# Designing a minibinder for a SnoaL-like protein

The target is a SnoaL-like protein from Geodermatophilus: MTVSEQHDPVAAYGAAWLATDEQDRRALLARAWAPDGVYCDPLDLVTGREALAAHIAATQASLAGGRVEVTGEPTRHHDSALFHWRITDASGATVLTGLDVVQFDDAGRIRRLTGFFDDAPAAS

The starting minibinder is: MSEEELREGKKVIVRLIDPDGKEVDEKEYPSGNPPPSKHYIALLVFESIVQSEYPDLEVIDGDVYPIKKDGKAVLVIEFTVRPKQ

Every structure and binding outcome here is computed, not measured.

## The helix face and the loops

Round one puts tryptophan in place of the binder's Ile41 and serine in place of Val45. Predicted binding is strongly disfavoured. Ile41 rests against the target's Leu43 and Ile87, and Val45 against its Leu63, but the variant has no reliable bound position. Extra bulk or lost hydrophobic contact could be responsible.

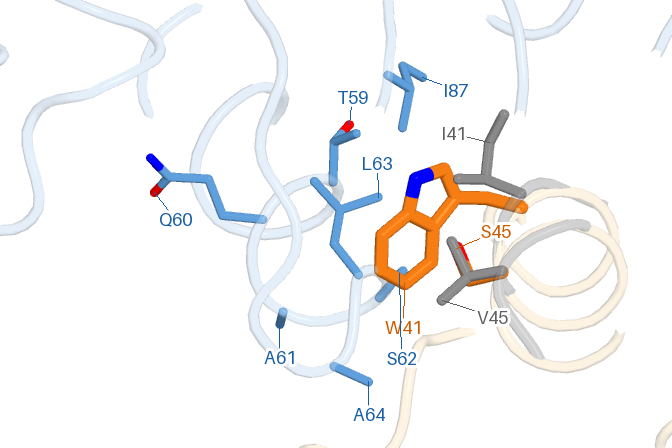
Tryptophan 41 and serine 45 are laid onto the earlier pose near target Leu63 and Ile87, with old side chains gray, new ones orange and target residues blue. Dashes in these pictures mark polar contacts in a single prediction; only those that persist from model to model count as bonds in the text.

Round two tries lysine in place of the binder's Glu8, and modelled binding is level with the incumbent, the best design so far. Neither side chain keeps steady contact with the target from this loop, which probably explains why reversing the charge matters so little. Glu8 stays.

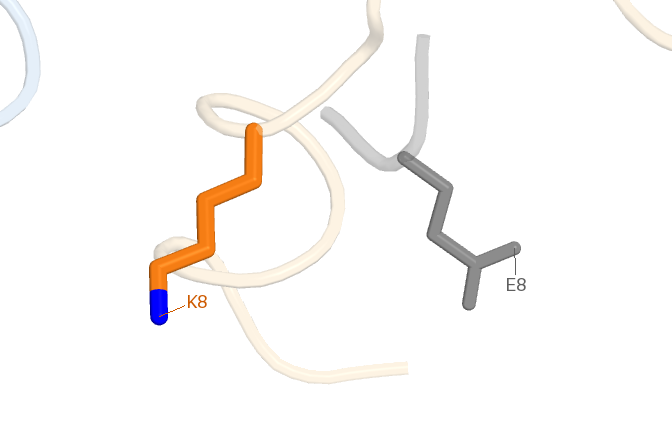
Lysine replaces Glu8, with the old binder laid onto the new pose and no target residue close enough to draw.

With alanine in place of the binder's Gly32, round three gives similar predicted affinity. Both residues only graze the target's Ala61, and although the binder's Pro34 loses its contact with target Ser62, the loop appears to tolerate a methyl group. The incumbent stands.

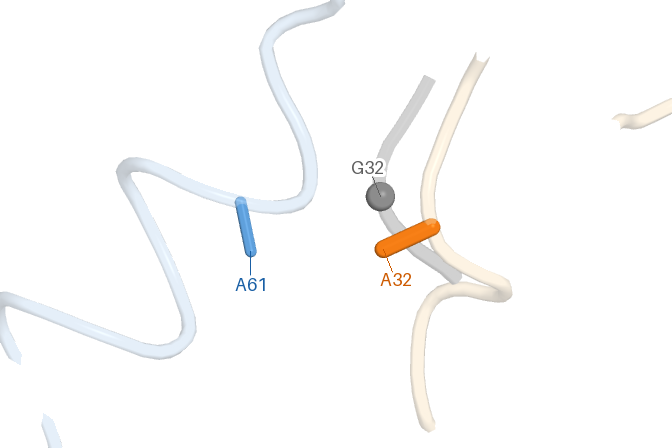
Alanine replaces Gly32 beside target Ala61.

## Along the helix

Round four puts glutamate in place of the binder's Lys38, and the interaction is predicted to be strongly disfavoured. Lysine forms a salt bridge with the target's Asp44, hydrogen-bonds to His55 and Thr59, and lies against Ala58 and Thr59. The variant finds no dependable pose, plausibly because it brings a negative charge close to Asp44.

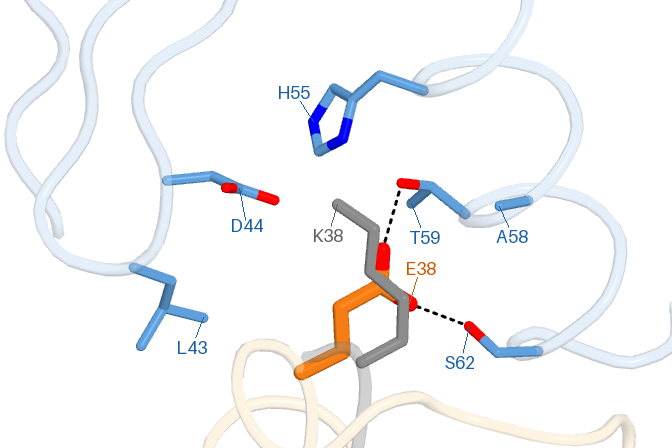
Glutamate replaces Lys38 near target Asp44, His55, Ala58 and Thr59.

Lysine in place of the binder's Phe46, in round five, sends modelled binding far below the incumbent's. The ring sits against the target's Ala64, and with lysine the complex cannot be placed with confidence. A flexible, charged chain is probably a poor cover for that nonpolar spot.

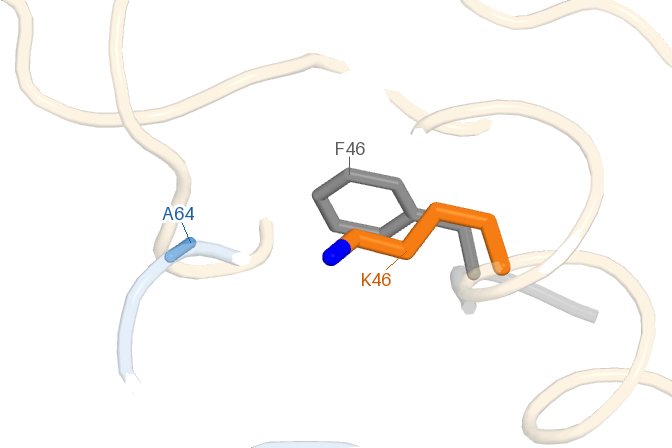
Lysine replaces Phe46 beside target Ala64.

For round six, with glutamate in place of the binder's Ile41, expected affinity is much lower. Isoleucine's contacts with the target's Leu43 and Ile87 give way to an uncertain pose. This time position 41 changes alone, and the likely cost is burying a carboxylate among hydrocarbon side chains.

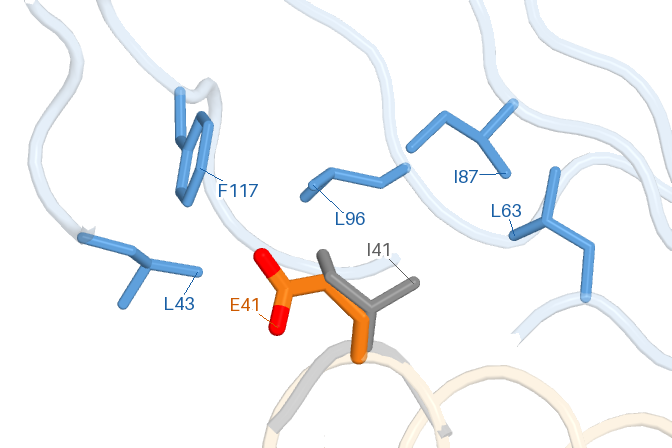
Glutamate 41 is laid onto the earlier pose near target Leu43, Leu63 and Ile87.

Round seven has arginine in place of the binder's Ser48, and predicted binding is heavily disfavoured. Serine hydrogen-bonds to the target's Asp89, while the variant has no trustworthy pose. Arginine can pair with aspartate in principle, but it may be too long for this spot.

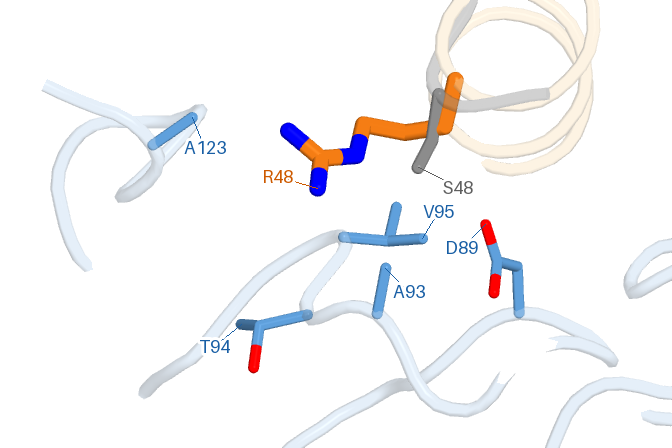
Arginine replaces Ser48 near target Asp89, Ala93 and Val95.

Round eight combines lysine in place of the binder's Glu47 with arginine in place of Ser52, and modelled binding goes up. Neither original residue has a steady target contact. Now Lys47 brushes the target's Ala123 and Ser124, and Arg52 brushes its Ser91. Elsewhere, the binder's Ile41 gains contact with target Ser62 and Leu63, while Lys38 loses its hydrogen bond to Thr59.

Added positive charge may suit this acidic target, though neither swap can take the credit alone. Both carry forward in the new incumbent.

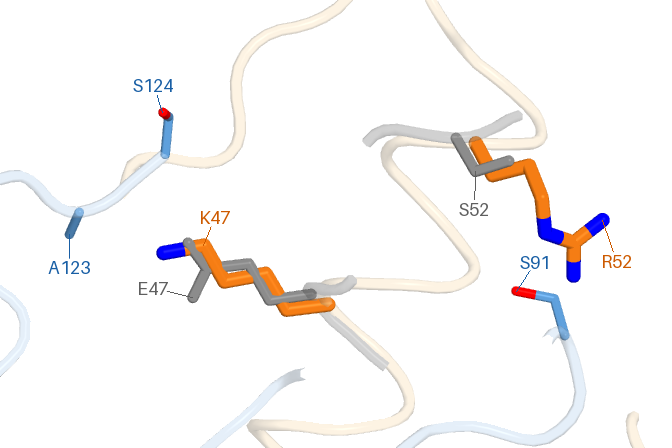
Lysine 47 and arginine 52 are shown with target Ser91, Ala123 and Ser124.

## Around the target's Ala61 and Ala64

In round nine, tyrosine in place of the binder's Ser31 and asparagine in place of Val45 give much lower predicted affinity. Ser31 lightly touches the target's Ala61 and Ala64, and Val45 now leans on its Leu63 and Asp89. The variant has no convincing pose. As in round one, a polar residue at 45 accompanies the drop, but again a second swap could be the cause.

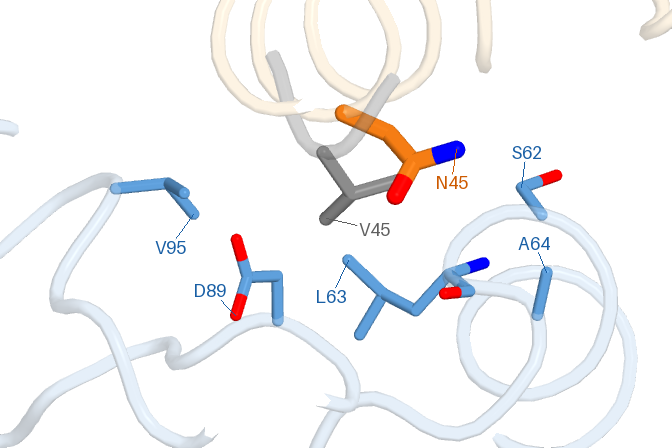
Asparagine replaces Val45 near target Leu63 and Asp89.

Round ten puts methionine in place of the binder's Gly32, and the modelled interaction is disfavoured. Methionine presses against the target's Ala61, which glycine only skims. The binder's Lys38 regains target Thr59 and Ile41 regains Ile87, but Ile41 lets go of Ser62 and Leu63, and Leu44 of Val95. Perhaps a long side chain shifts the binder in a way that alanine does not. Glycine stays.

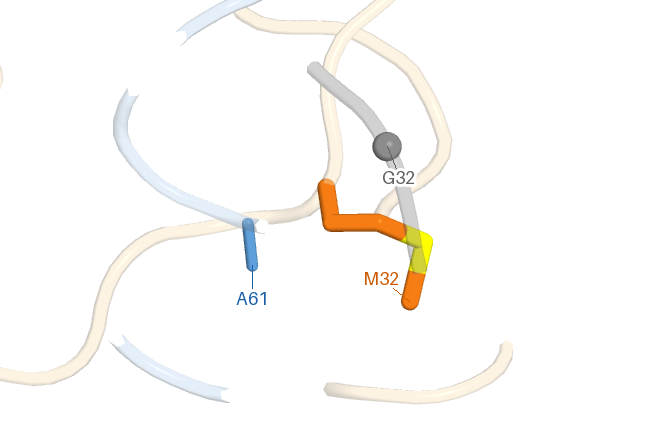
Methionine replaces Gly32 beside target Ala61.

## The target's strands and the helix's flanks

Round eleven pairs phenylalanine in place of the binder's Leu44 with isoleucine in place of Arg52, and predicted binding falls far below the incumbent's. Leu44 nestles against the target's Val95 and Leu96, and Arg52 just reaches its Ser91. No reliable complex emerges. The ring may crowd the strand, or the lost charge may matter.

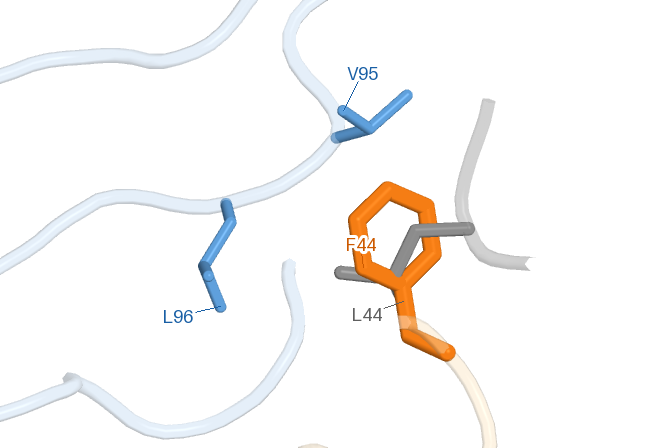
Phenylalanine replaces Leu44 beside target Val95 and Leu96.

With glycine in place of the binder's Leu44, round twelve has much lower expected affinity. Glycine has no side chain to offer the target's Val95 and Leu96, and the pose becomes uncertain. Because glycine also tends to destabilize helices, the swap may cost both contact and shape.

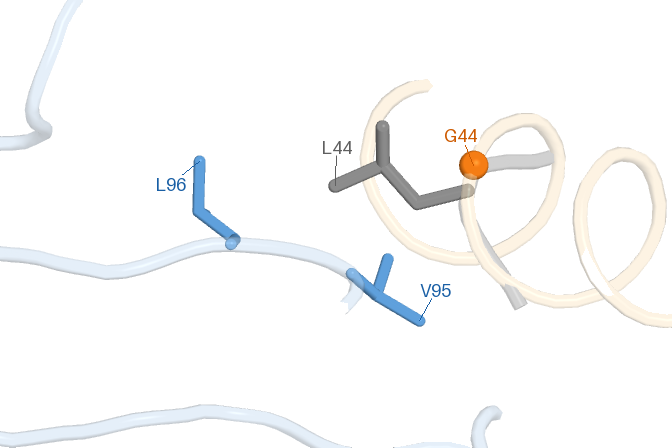
Glycine replaces Leu44 beside target Val95 and Leu96.

Round thirteen puts leucine in place of Pro30, on a strand of the binder, and predicted binding is essentially unaffected. Either residue makes only glancing contact with the target's Ala64. The binder's Ser31 settles against Ala64, Ser37 hydrogen-bonds to target Asp44, and Ile41 trades Ser62 and Leu63 for Ile87. These shifts seem to balance out, and the incumbent keeps its proline.

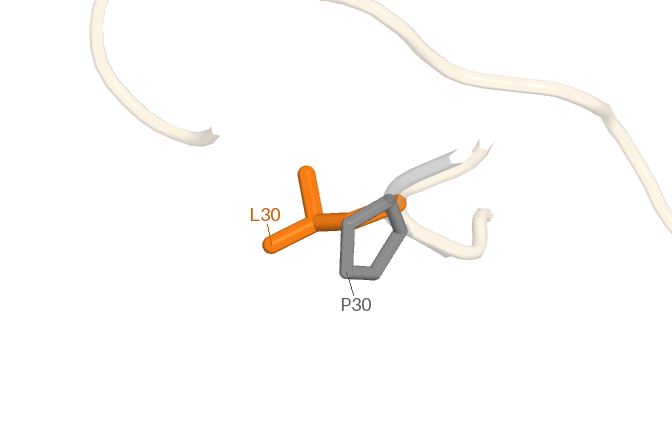
Leucine replaces Pro30, with no target residue close enough to draw.

Arginine in place of the binder's Leu44 and glutamate in place of Ser48, in round fourteen, take modelled binding sharply down. The incumbent's contacts with target Val95, Leu96 and Asp89 give way to an unresolved pose. Either swap could be at fault, since one puts charge against a hydrophobic patch and the other sets acid beside acid.

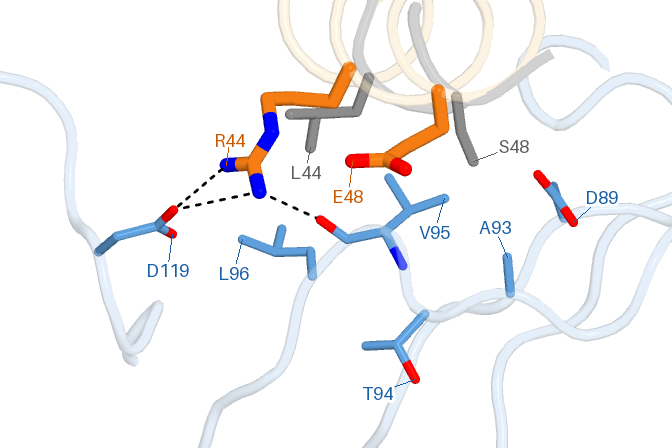
Arginine 44 and glutamate 48 are shown near target Asp89, Val95 and Leu96.

Round fifteen tries leucine in place of the binder's Lys38, and predicted affinity is higher. Leucine gives up the salt bridge to the target's Asp44, the hydrogen bond to His55 and the contacts with Ser62, but still lies against Ala58 and Thr59. The binder's Ser37 now hydrogen-bonds to Asp44, and Ile41 moves from target Ser62 and Leu63 to Ile87.

Read alongside round four, this suggests that position 38 needs nonpolar contact more than positive charge, and that glutamate's problem is more than a missing salt bridge. Leu38 joins Lys47 and Arg52 in the new incumbent.

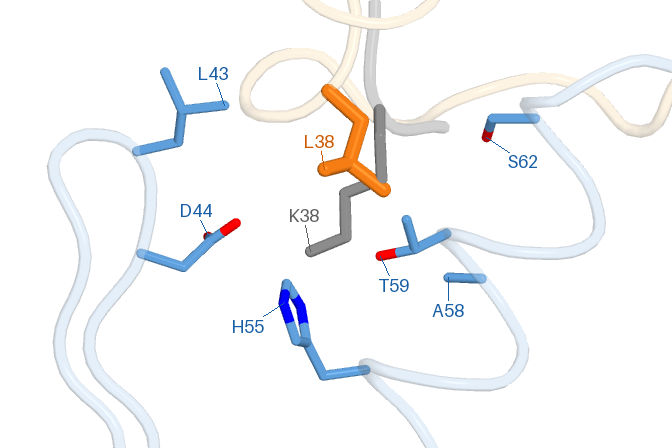
Leucine replaces Lys38 near target Asp44, His55, Ala58 and Thr59.

Round sixteen has arginine in place of the binder's Tyr40 and valine in place of Ser48, and the interaction is predicted to be strongly disfavoured. Tyr40 rests on the target's Leu43 and Phe117, and Ser48 hydrogen-bonds to its Asp89. The variant, which has no credible pose, removes both the ring and the hydroxyl that make those contacts, so the blame cannot be divided.

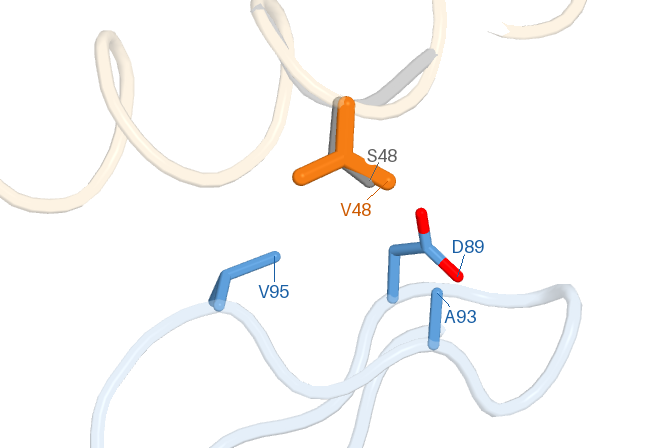
Valine 48 is laid onto the earlier pose near target Asp89, Ala93 and Val95.

## What this target wants

The best design comes from round fifteen and carries Leu38, Lys47 and Arg52. It has a confidently modelled interface and is predicted to bind far better than the start.

Its sequence is: MSEEELREGKKVIVRLIDPDGKEVDEKEYPSGNPPPSLHYIALLVFKSIVQREYPDLEVIDGDVYPIKKDGKAVLVIEFTVRPKQ

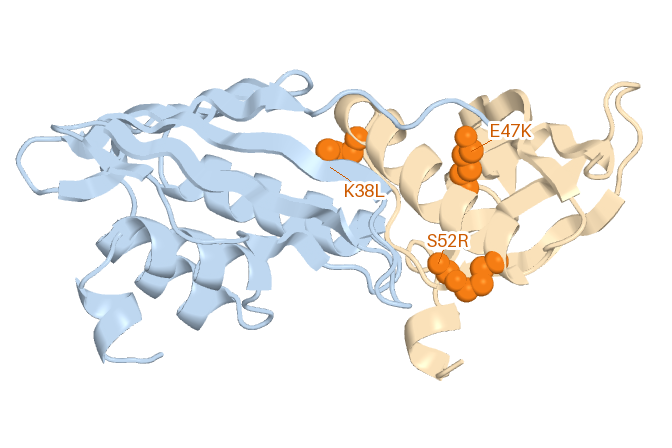
The final complex shows the target in pale blue and the binder in pale orange, with side chains that differ from the start as orange spheres.

The predictions favour a helix with a largely hydrophobic face. The binder's Leu38 covers target Ala58 and Thr59, Ile41 meets Leu43 and Ile87, Leu44 meets Val95 and Leu96, and Phe46 rests on Ala64. Tyr40, against target Leu43 and Phe117, and Val45, against Leu63, also look worth keeping, though they are only ever changed alongside other residues.

Around that face, the models favour small polar residues, with the binder's Ser37 hydrogen-bonding to target Asp44 and Ser48 to Asp89. They also favour Lys47 and Arg52 as a pair. In the final model, Arg52 forms a salt bridge with target Asp89 and a hydrogen bond with Ser91. Binder position 32 is best kept small, in a loop where Ser31 and Gly32 hydrogen-bond to the backbone of target Ala61.

The predictions argue against an acid at binder position 38 or 41, glycine at 44, lysine at 46, arginine at 48 and a long side chain at 32.